# Fitting a helical minibinder to a fructose-specific IIB component

How should a small protein cover a surface where greasy side chains, backbone polar groups and charges lie side by side? That was the problem posed by this site on the fructose-specific IIB component of the PTS system from the Terrabacteria group. Burying hydrocarbon is generally favorable, but a polar group stripped of water needs a new partner.

The target sequence: MTKKIVAVTACIAGIAHTYMAAENLKKYAKKEGYSIKVETQGAMGLENRLSQSDIDDADVVIFAVDTTVQEADRFEGKKVYKVGTSAVVKDGKAAIDNAVAQVE

The starting minibinder, 77 residues long: SLSPKEKERRARALVRRVVREVEIVLGRPNAERVVKAMFEELIRHLREMGLEELAREAEELKRENLERVERWKRAHQ

The predicted pose of the binder on its target:
């Protein structure tokens, strides 16, 4: 049974960090055999919006964020692993491993 | 309620910022994918704003900056 991950990336410091964090999460989730969907929130708006069914079906929820997540009510009742974007950029494997370990 | 002129001015500033931030991404293992994602979202955003000419300029900048990523990789192998 494949674990399903959903994530939000949001960064104040710059546009690039939002996307670097998102790509690192995708890379390491794929390497570990997980499915992942990543929504970005930043200077160009909210992209790849997670549906409520995506969120409801997720085994793991990651907030890779430096700021408040927009529309956070969608995640009410979900256990969220929260981490800064710079940490994810530096070590996406650790971000994925720690998030998964939280639910195991 | 931004005027058309102010909307275009802010959009051009955003384009310059995306281009400038490519520098942060150069040398990263997934630089090509990150640069592609940044420009694809920028272009989509510009088109949603109705700024088609600026979106076409951003398409060219995307190509130029992906080439820049490749040149960086060859120079640092």
């Amino acid at each position: 049974m494949t674990k399903k991950i959903v994530a939000v990336t949001a960064c104040i410091a710059g546009i690039a960090h939002t996307y670097m964090a998102a790509e690192n999460l995708k890379k390491y989730a794929k390497k570990e055999g997980y499915s992942i969907k990543v929504e970005t929130q930043g200077a160009m708006g909210l992209e790849n919006r997670l549906s409520q069914s995506d969120i409801d079906d997720a085994d793991v929820v990651i907030f890779a964020v430096d700021t408040t997540v927009q529309e956070a009510d969608r995640f009410e009742g979900k256990k969220v692993y929260k981490v800064g974007t710079s940490a994810v950029v530096k070590d996406g494997k650790a971000a994925i491993d720690n998030a998964v370990a939280q639910v195991e | 309620s931004l005027s058309p002129k102010e909307k275009e001015r802010r959009a051009r500033a955003l384009v310059r910022r995306v281009v400038r931030e490519v520098e942060i991404v150069l040398g990263r293992p997934n630089a090509e994918r990150v640069v592609k994602a940044m420009f694809e979202e920028l272009i989509r955003h510009l088109r949603e704003m109705g700024l088609e000419e600026l979106a076409r300029e951003a398409e060219e900048l995307k190509r130029e900056n992906l080439e820049r990523v490749e040149r960086w990789k060859r120079a640092h192998q």

All structures and binding effects here were computed, not measured, and may be mistaken. The binder met the target with two helices and the loop between them. Each step mutated the incumbent, the best design up to that point.

## Along the first helix

Step 1, I24E, left predicted affinity about level. In the binder's first helix, isoleucine had grazed target H17 and M20. Glutamate only brushed target A16 and M20, and binder V25 lost its contact with that methionine. The starting design remained the incumbent.

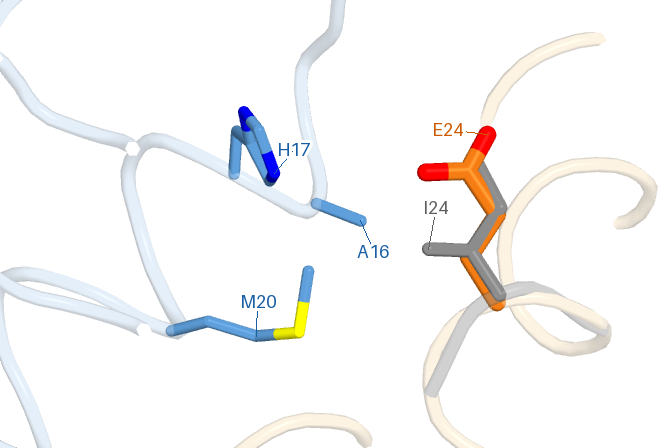
I24E is shown with the old side chain in gray, the new one in orange, and target A16, H17 and M20 in blue. The close-ups each come from a single predicted structure, whose polar contacts are dashed; the text follows the consensus of the predictions, so the two can differ.

Step 2 tried I24L, and predicted affinity again held steady. Leucine settled against target A16, but the added contact brought no evident benefit, and isoleucine stayed.

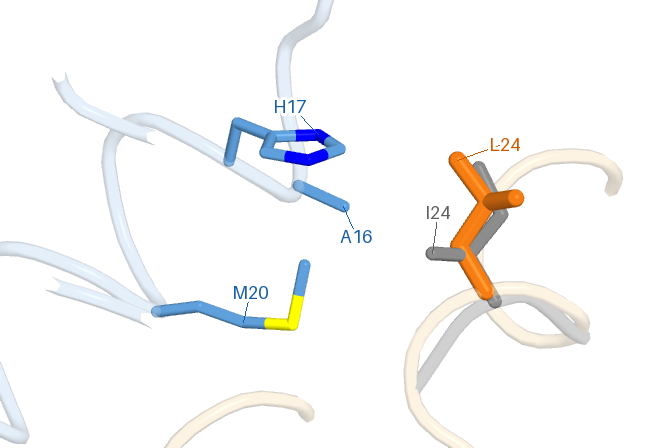
I24L is shown with target A16, H17 and M20.

With E21V in step 3, predicted affinity fell steeply. This first-helix glutamate had rested on target G14 and I15 and hydrogen-bonded to the backbone of I15 and A16. Valine's side chain cannot make such bonds, which may have mattered, though the variant could not be placed reliably.

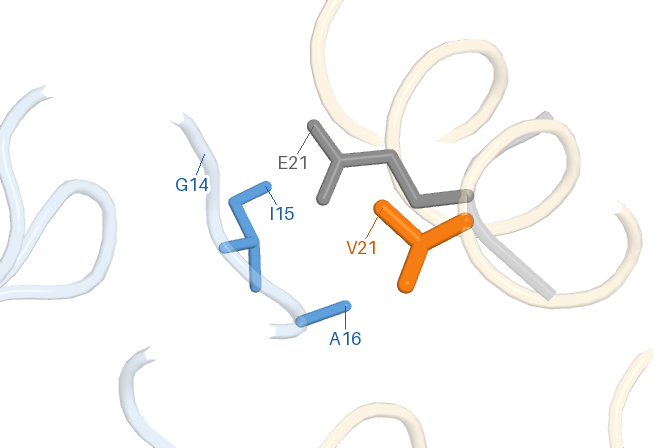
E21V is laid onto the earlier design's pose, beside target G14, I15 and A16.

L14V, in step 4, underperformed in silico. Leucine, earlier in the same helix, had leaned on target M44. The variant's binding position was uncertain, so it is only an inference that valine was too short to do likewise.

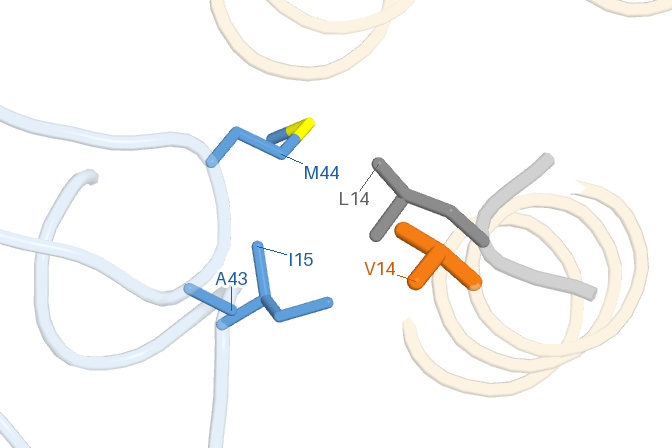
L14V is shown with target I15, A43 and M44.

## The loop and its flanking helices

Step 5 introduced R28F, and predicted affinity rose. The loop arginine had lain against target M20 and hydrogen-bonded to the backbone of V89. Phenylalanine gave up that bond but packed against target M20, N24 and V89, suggesting that a broad nonpolar ring suited this partly greasy patch. The variant became the incumbent.

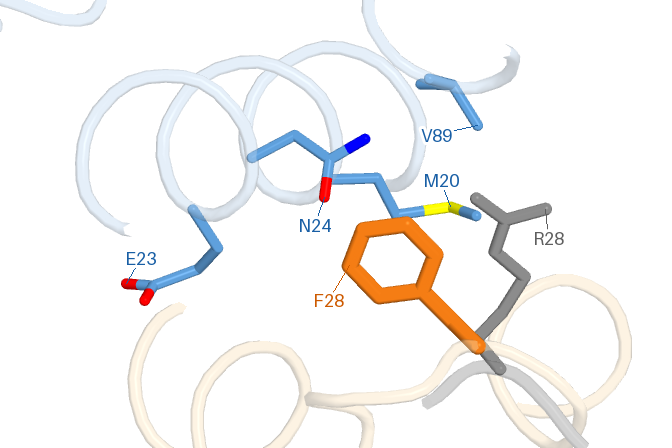
R28F is shown with target M20, E23, N24 and V89.

After L42F in step 6, predicted affinity was lower. Both residues reached target M44 from the binder's second helix, so the contacts did not explain the loss. The ring may have been too bulky for this position.

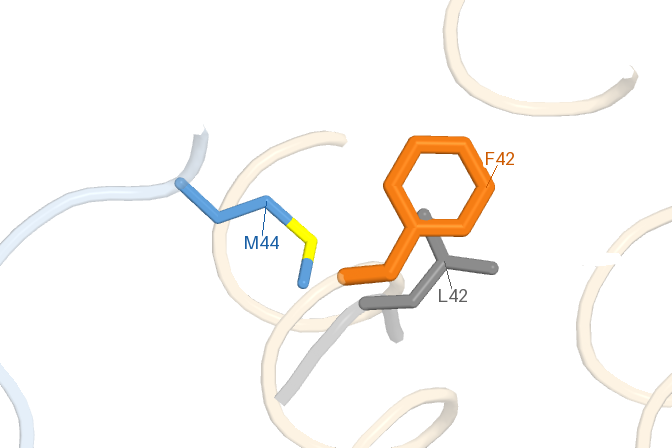
L42F is shown with target M44.

Step 7, F28Q, lowered predicted affinity. Glutamine still met target M20 but no longer N24 or V89, consistent with the ring's wider coverage being useful. Binder A37 and M38 also lost touch with target Y19 and I15, respectively.

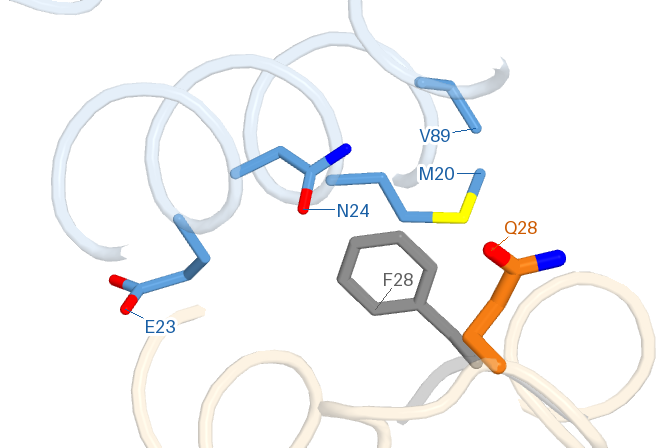
F28Q is shown with target M20, E23, N24 and V89.

In step 8, E21Q underperformed the incumbent in silico. Glutamine packed against target A16 and kept the bond to its backbone, but lost the bond to I15 and the packing on G14 and I15. Despite its similar shape, the neutral amide seemed a poorer match for this backbone than the carboxylate.

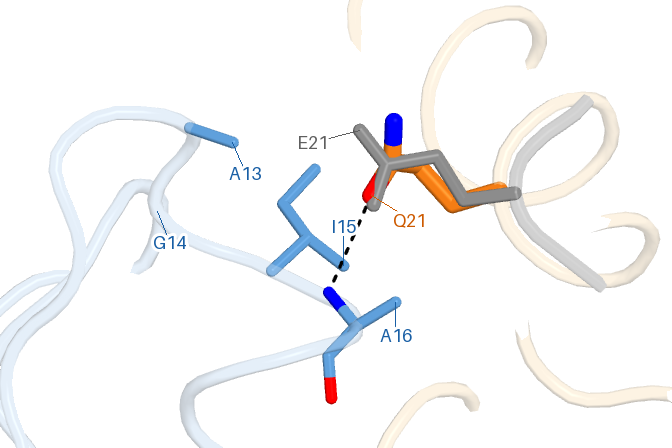
E21Q is shown with target A13, G14, I15 and A16.

Step 9 made M38W, and predicted affinity was far lower. Like the second-helix methionine, tryptophan contacted target I15, A16 and Y19. Binder E41 and H45 gained hydrogen bonds to target Y19 and E47, respectively, while binder A37 parted from that tyrosine. The rigid indole may have disturbed a close fit, although these changes did not clearly account for so large a loss.

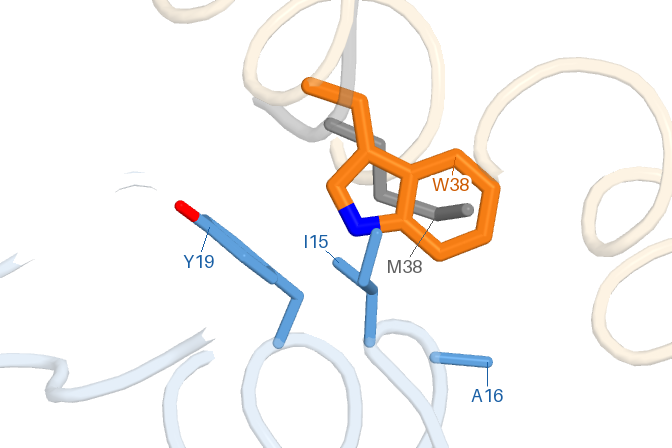
M38W is shown with target I15, A16 and Y19.

E21M, in step 10, underperformed by a wide margin in silico. No trustworthy bound arrangement emerged. Methionine has the reach of glutamate, but presumably could not replace its hydrogen bonds to the target backbone.

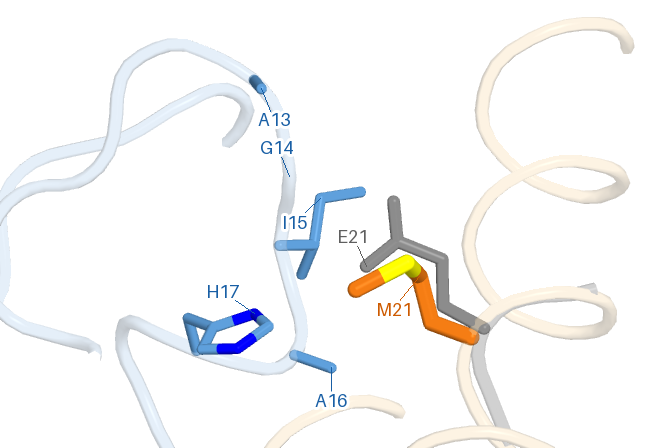
E21M is laid onto the earlier design's pose, beside target A13, G14, I15, A16 and H17.

Step 11 combined N30L with K36A, and predicted affinity rose sharply. In the incumbent's loop, asparagine had only skimmed target E23 and K27. Leucine packed against both, plausibly using the hydrocarbon stretches that even charged side chains have. Binder position 36, in the second helix, had no lasting target contact before or after. The visible change was thus in the loop, but neither mutation was tested alone, so the credit belonged to the pair. Both were carried forward.

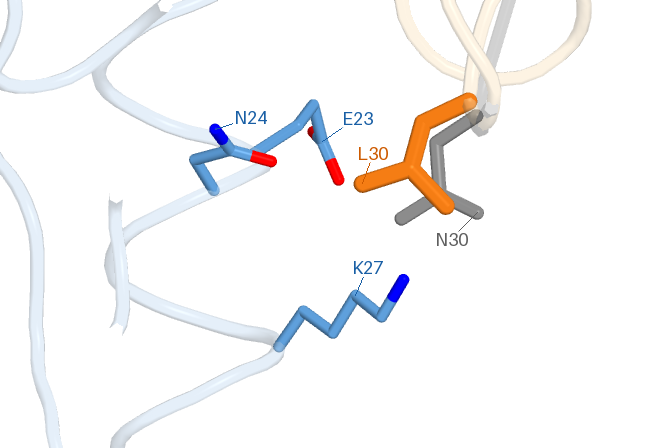
N30L is shown with target E23, N24 and K27.

## Across both helices, from the acidic edge

With E40R in step 12, predicted affinity was essentially unchanged. The second-helix glutamate had no regular partner on the target, whereas arginine formed a salt bridge with target E47. Such a bridge may barely repay the cost of displacing water and ordering a long side chain. The mutation was not kept.

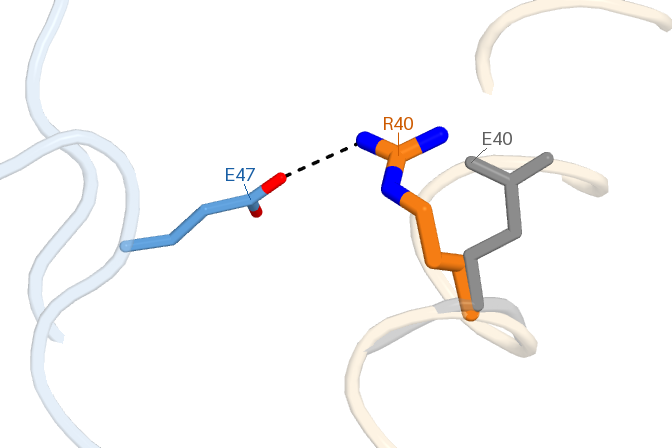
E40R is shown with target E47.

Step 13, F28H, brought a large fall in predicted affinity. Histidine kept the loop's contact with target M20 but, like glutamine, missed N24 and V89. Aromaticity alone was apparently insufficient when the ring was smaller and more polar.

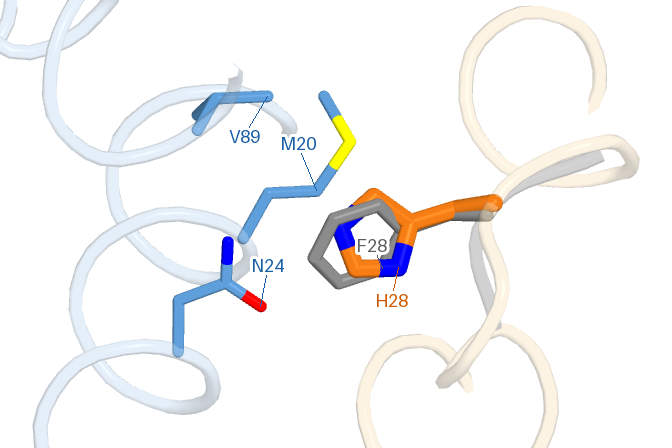
F28H is shown with target M20, N24 and V89.

E21I followed in step 14 and gave much lower predicted affinity. Isoleucine touched target I15 and A16 without bonding to their backbone, while binder M38 lost its packing on both and binder A37 left target Y19. New contacts from binder L14, L30 and E41, to target A43, N24 and Y19 respectively, evidently did not compensate.

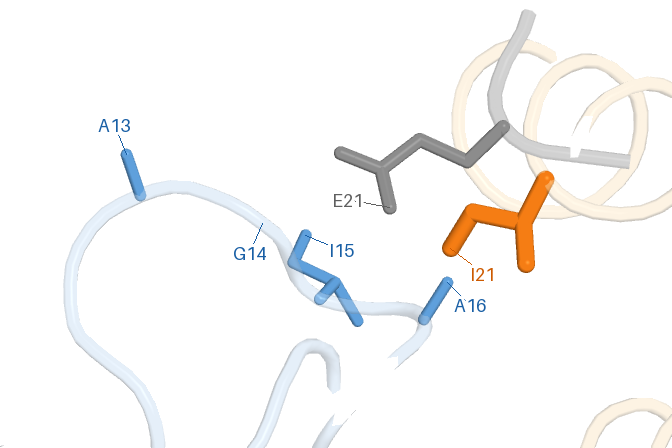
E21I is shown with target A13, G14, I15 and A16.

In step 15, E41A outperformed the incumbent in silico and replaced it. The second-helix glutamate had packed on target Y19, M44 and E47, bringing like charges close together. Alanine retained the tyrosine and methionine contacts, and binder V18 now reached target M44 too. Relief of charge repulsion was a likely reason, perhaps helped by a snugger fit.

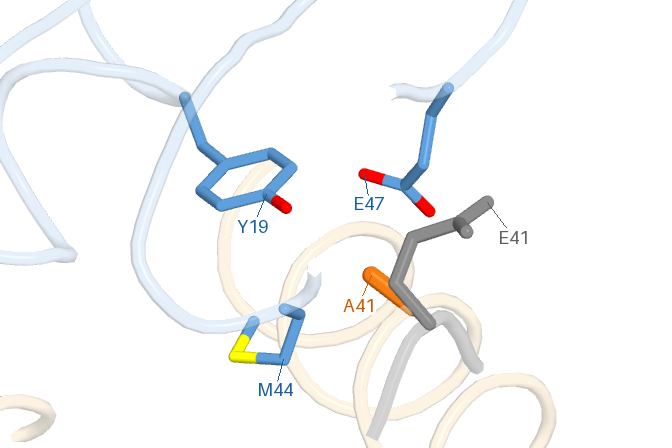
E41A is shown with target Y19, M44 and E47.

## The contact face of the first helix

Step 16 tested E21K, and predicted affinity hardly moved. Lysine lay against target I15 and A16 without glutamate's backbone bonds. Binder M38 lost its packing on those residues, and binder R17 lost a hydrogen bond to the backbone of target A13. The contacts did not explain this tolerance, which cautioned against treating the negative charge or its bonds as indispensable. Glutamate was retained.

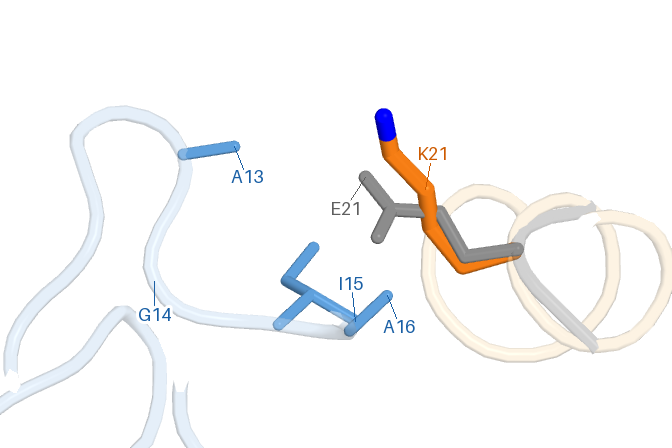
E21K is shown with target A13, G14, I15 and A16.

I24L, repeated on the newer incumbent in step 17, performed on a par with it in silico. Isoleucine by now rested on target A16, and leucine simply did the same, so the incumbent stood.

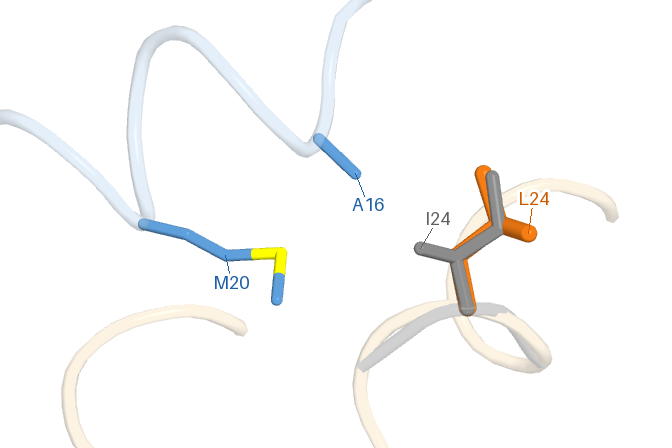
I24L is shown with target A16 and M20.

With L14D in step 18, predicted affinity fell. Aspartate made no persistent contact where leucine had covered target M44, and binder R17 lost its bond to the backbone of target A13. As with valine, a shorter side chain probably served the methionine less well, and a charge offered it little.

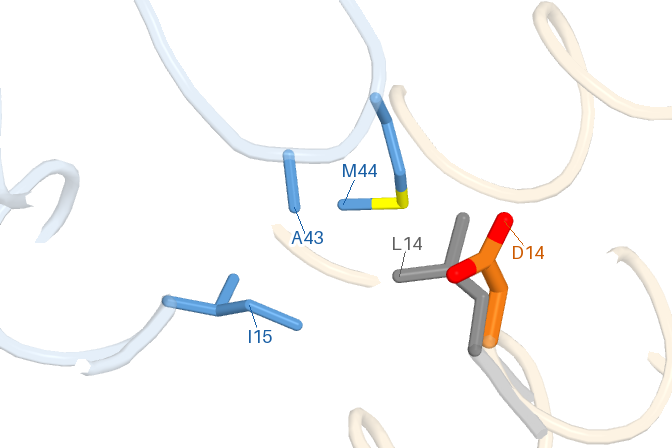
L14D is shown with target I15, A43 and M44.

## The interface as a whole

The best design overall carried R28F, N30L, K36A and E41A. Its predicted affinity was far higher than that of the start, and its interface was modelled with confidence.

Its sequence: SLSPKEKERRARALVRRVVREVEIVLGFPLAERVVAAMFEALIRHLREMGLEELAREAEELKRENLERVERWKRAHQ

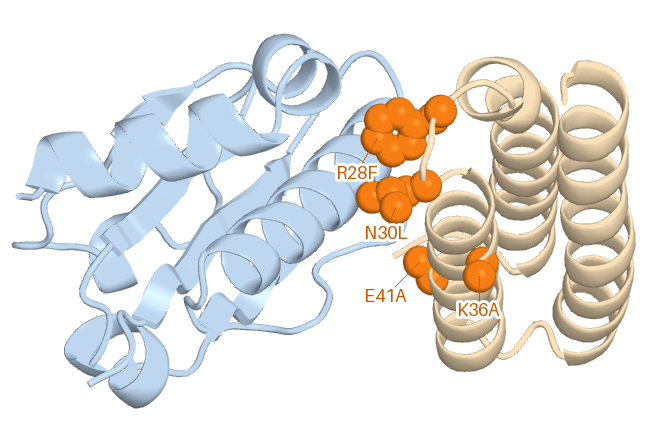
The whole final complex is shown with the target in pale blue, the binder in pale orange, and side chains that differ from the start as orange spheres.

In the binder's loop, the predictions favored nonpolar coverage. Phenylalanine at 28, over target M20, N24 and V89, was preferred to arginine, glutamine or histidine. Leucine at 30, against target E23 and K27, was favored when paired with alanine at 36.

Along the helices, the predictions favored well-matched size over bulk: leucines at binder positions 14 and 42 beside target M44, methionine at 38 against target I15, A16 and Y19, and a small, neutral alanine at 41. Position 21 called for a long, charged side chain, either glutamate bonded to the target backbone or, in the one background tested, lysine. Positions 24 and 40 were indifferent to the changes tried.

The predictions argued against nonpolar residues or glutamine at binder position 21, shorter side chains at 14, large aromatic rings at 38 or 42, and an acid at 41 next to target E47.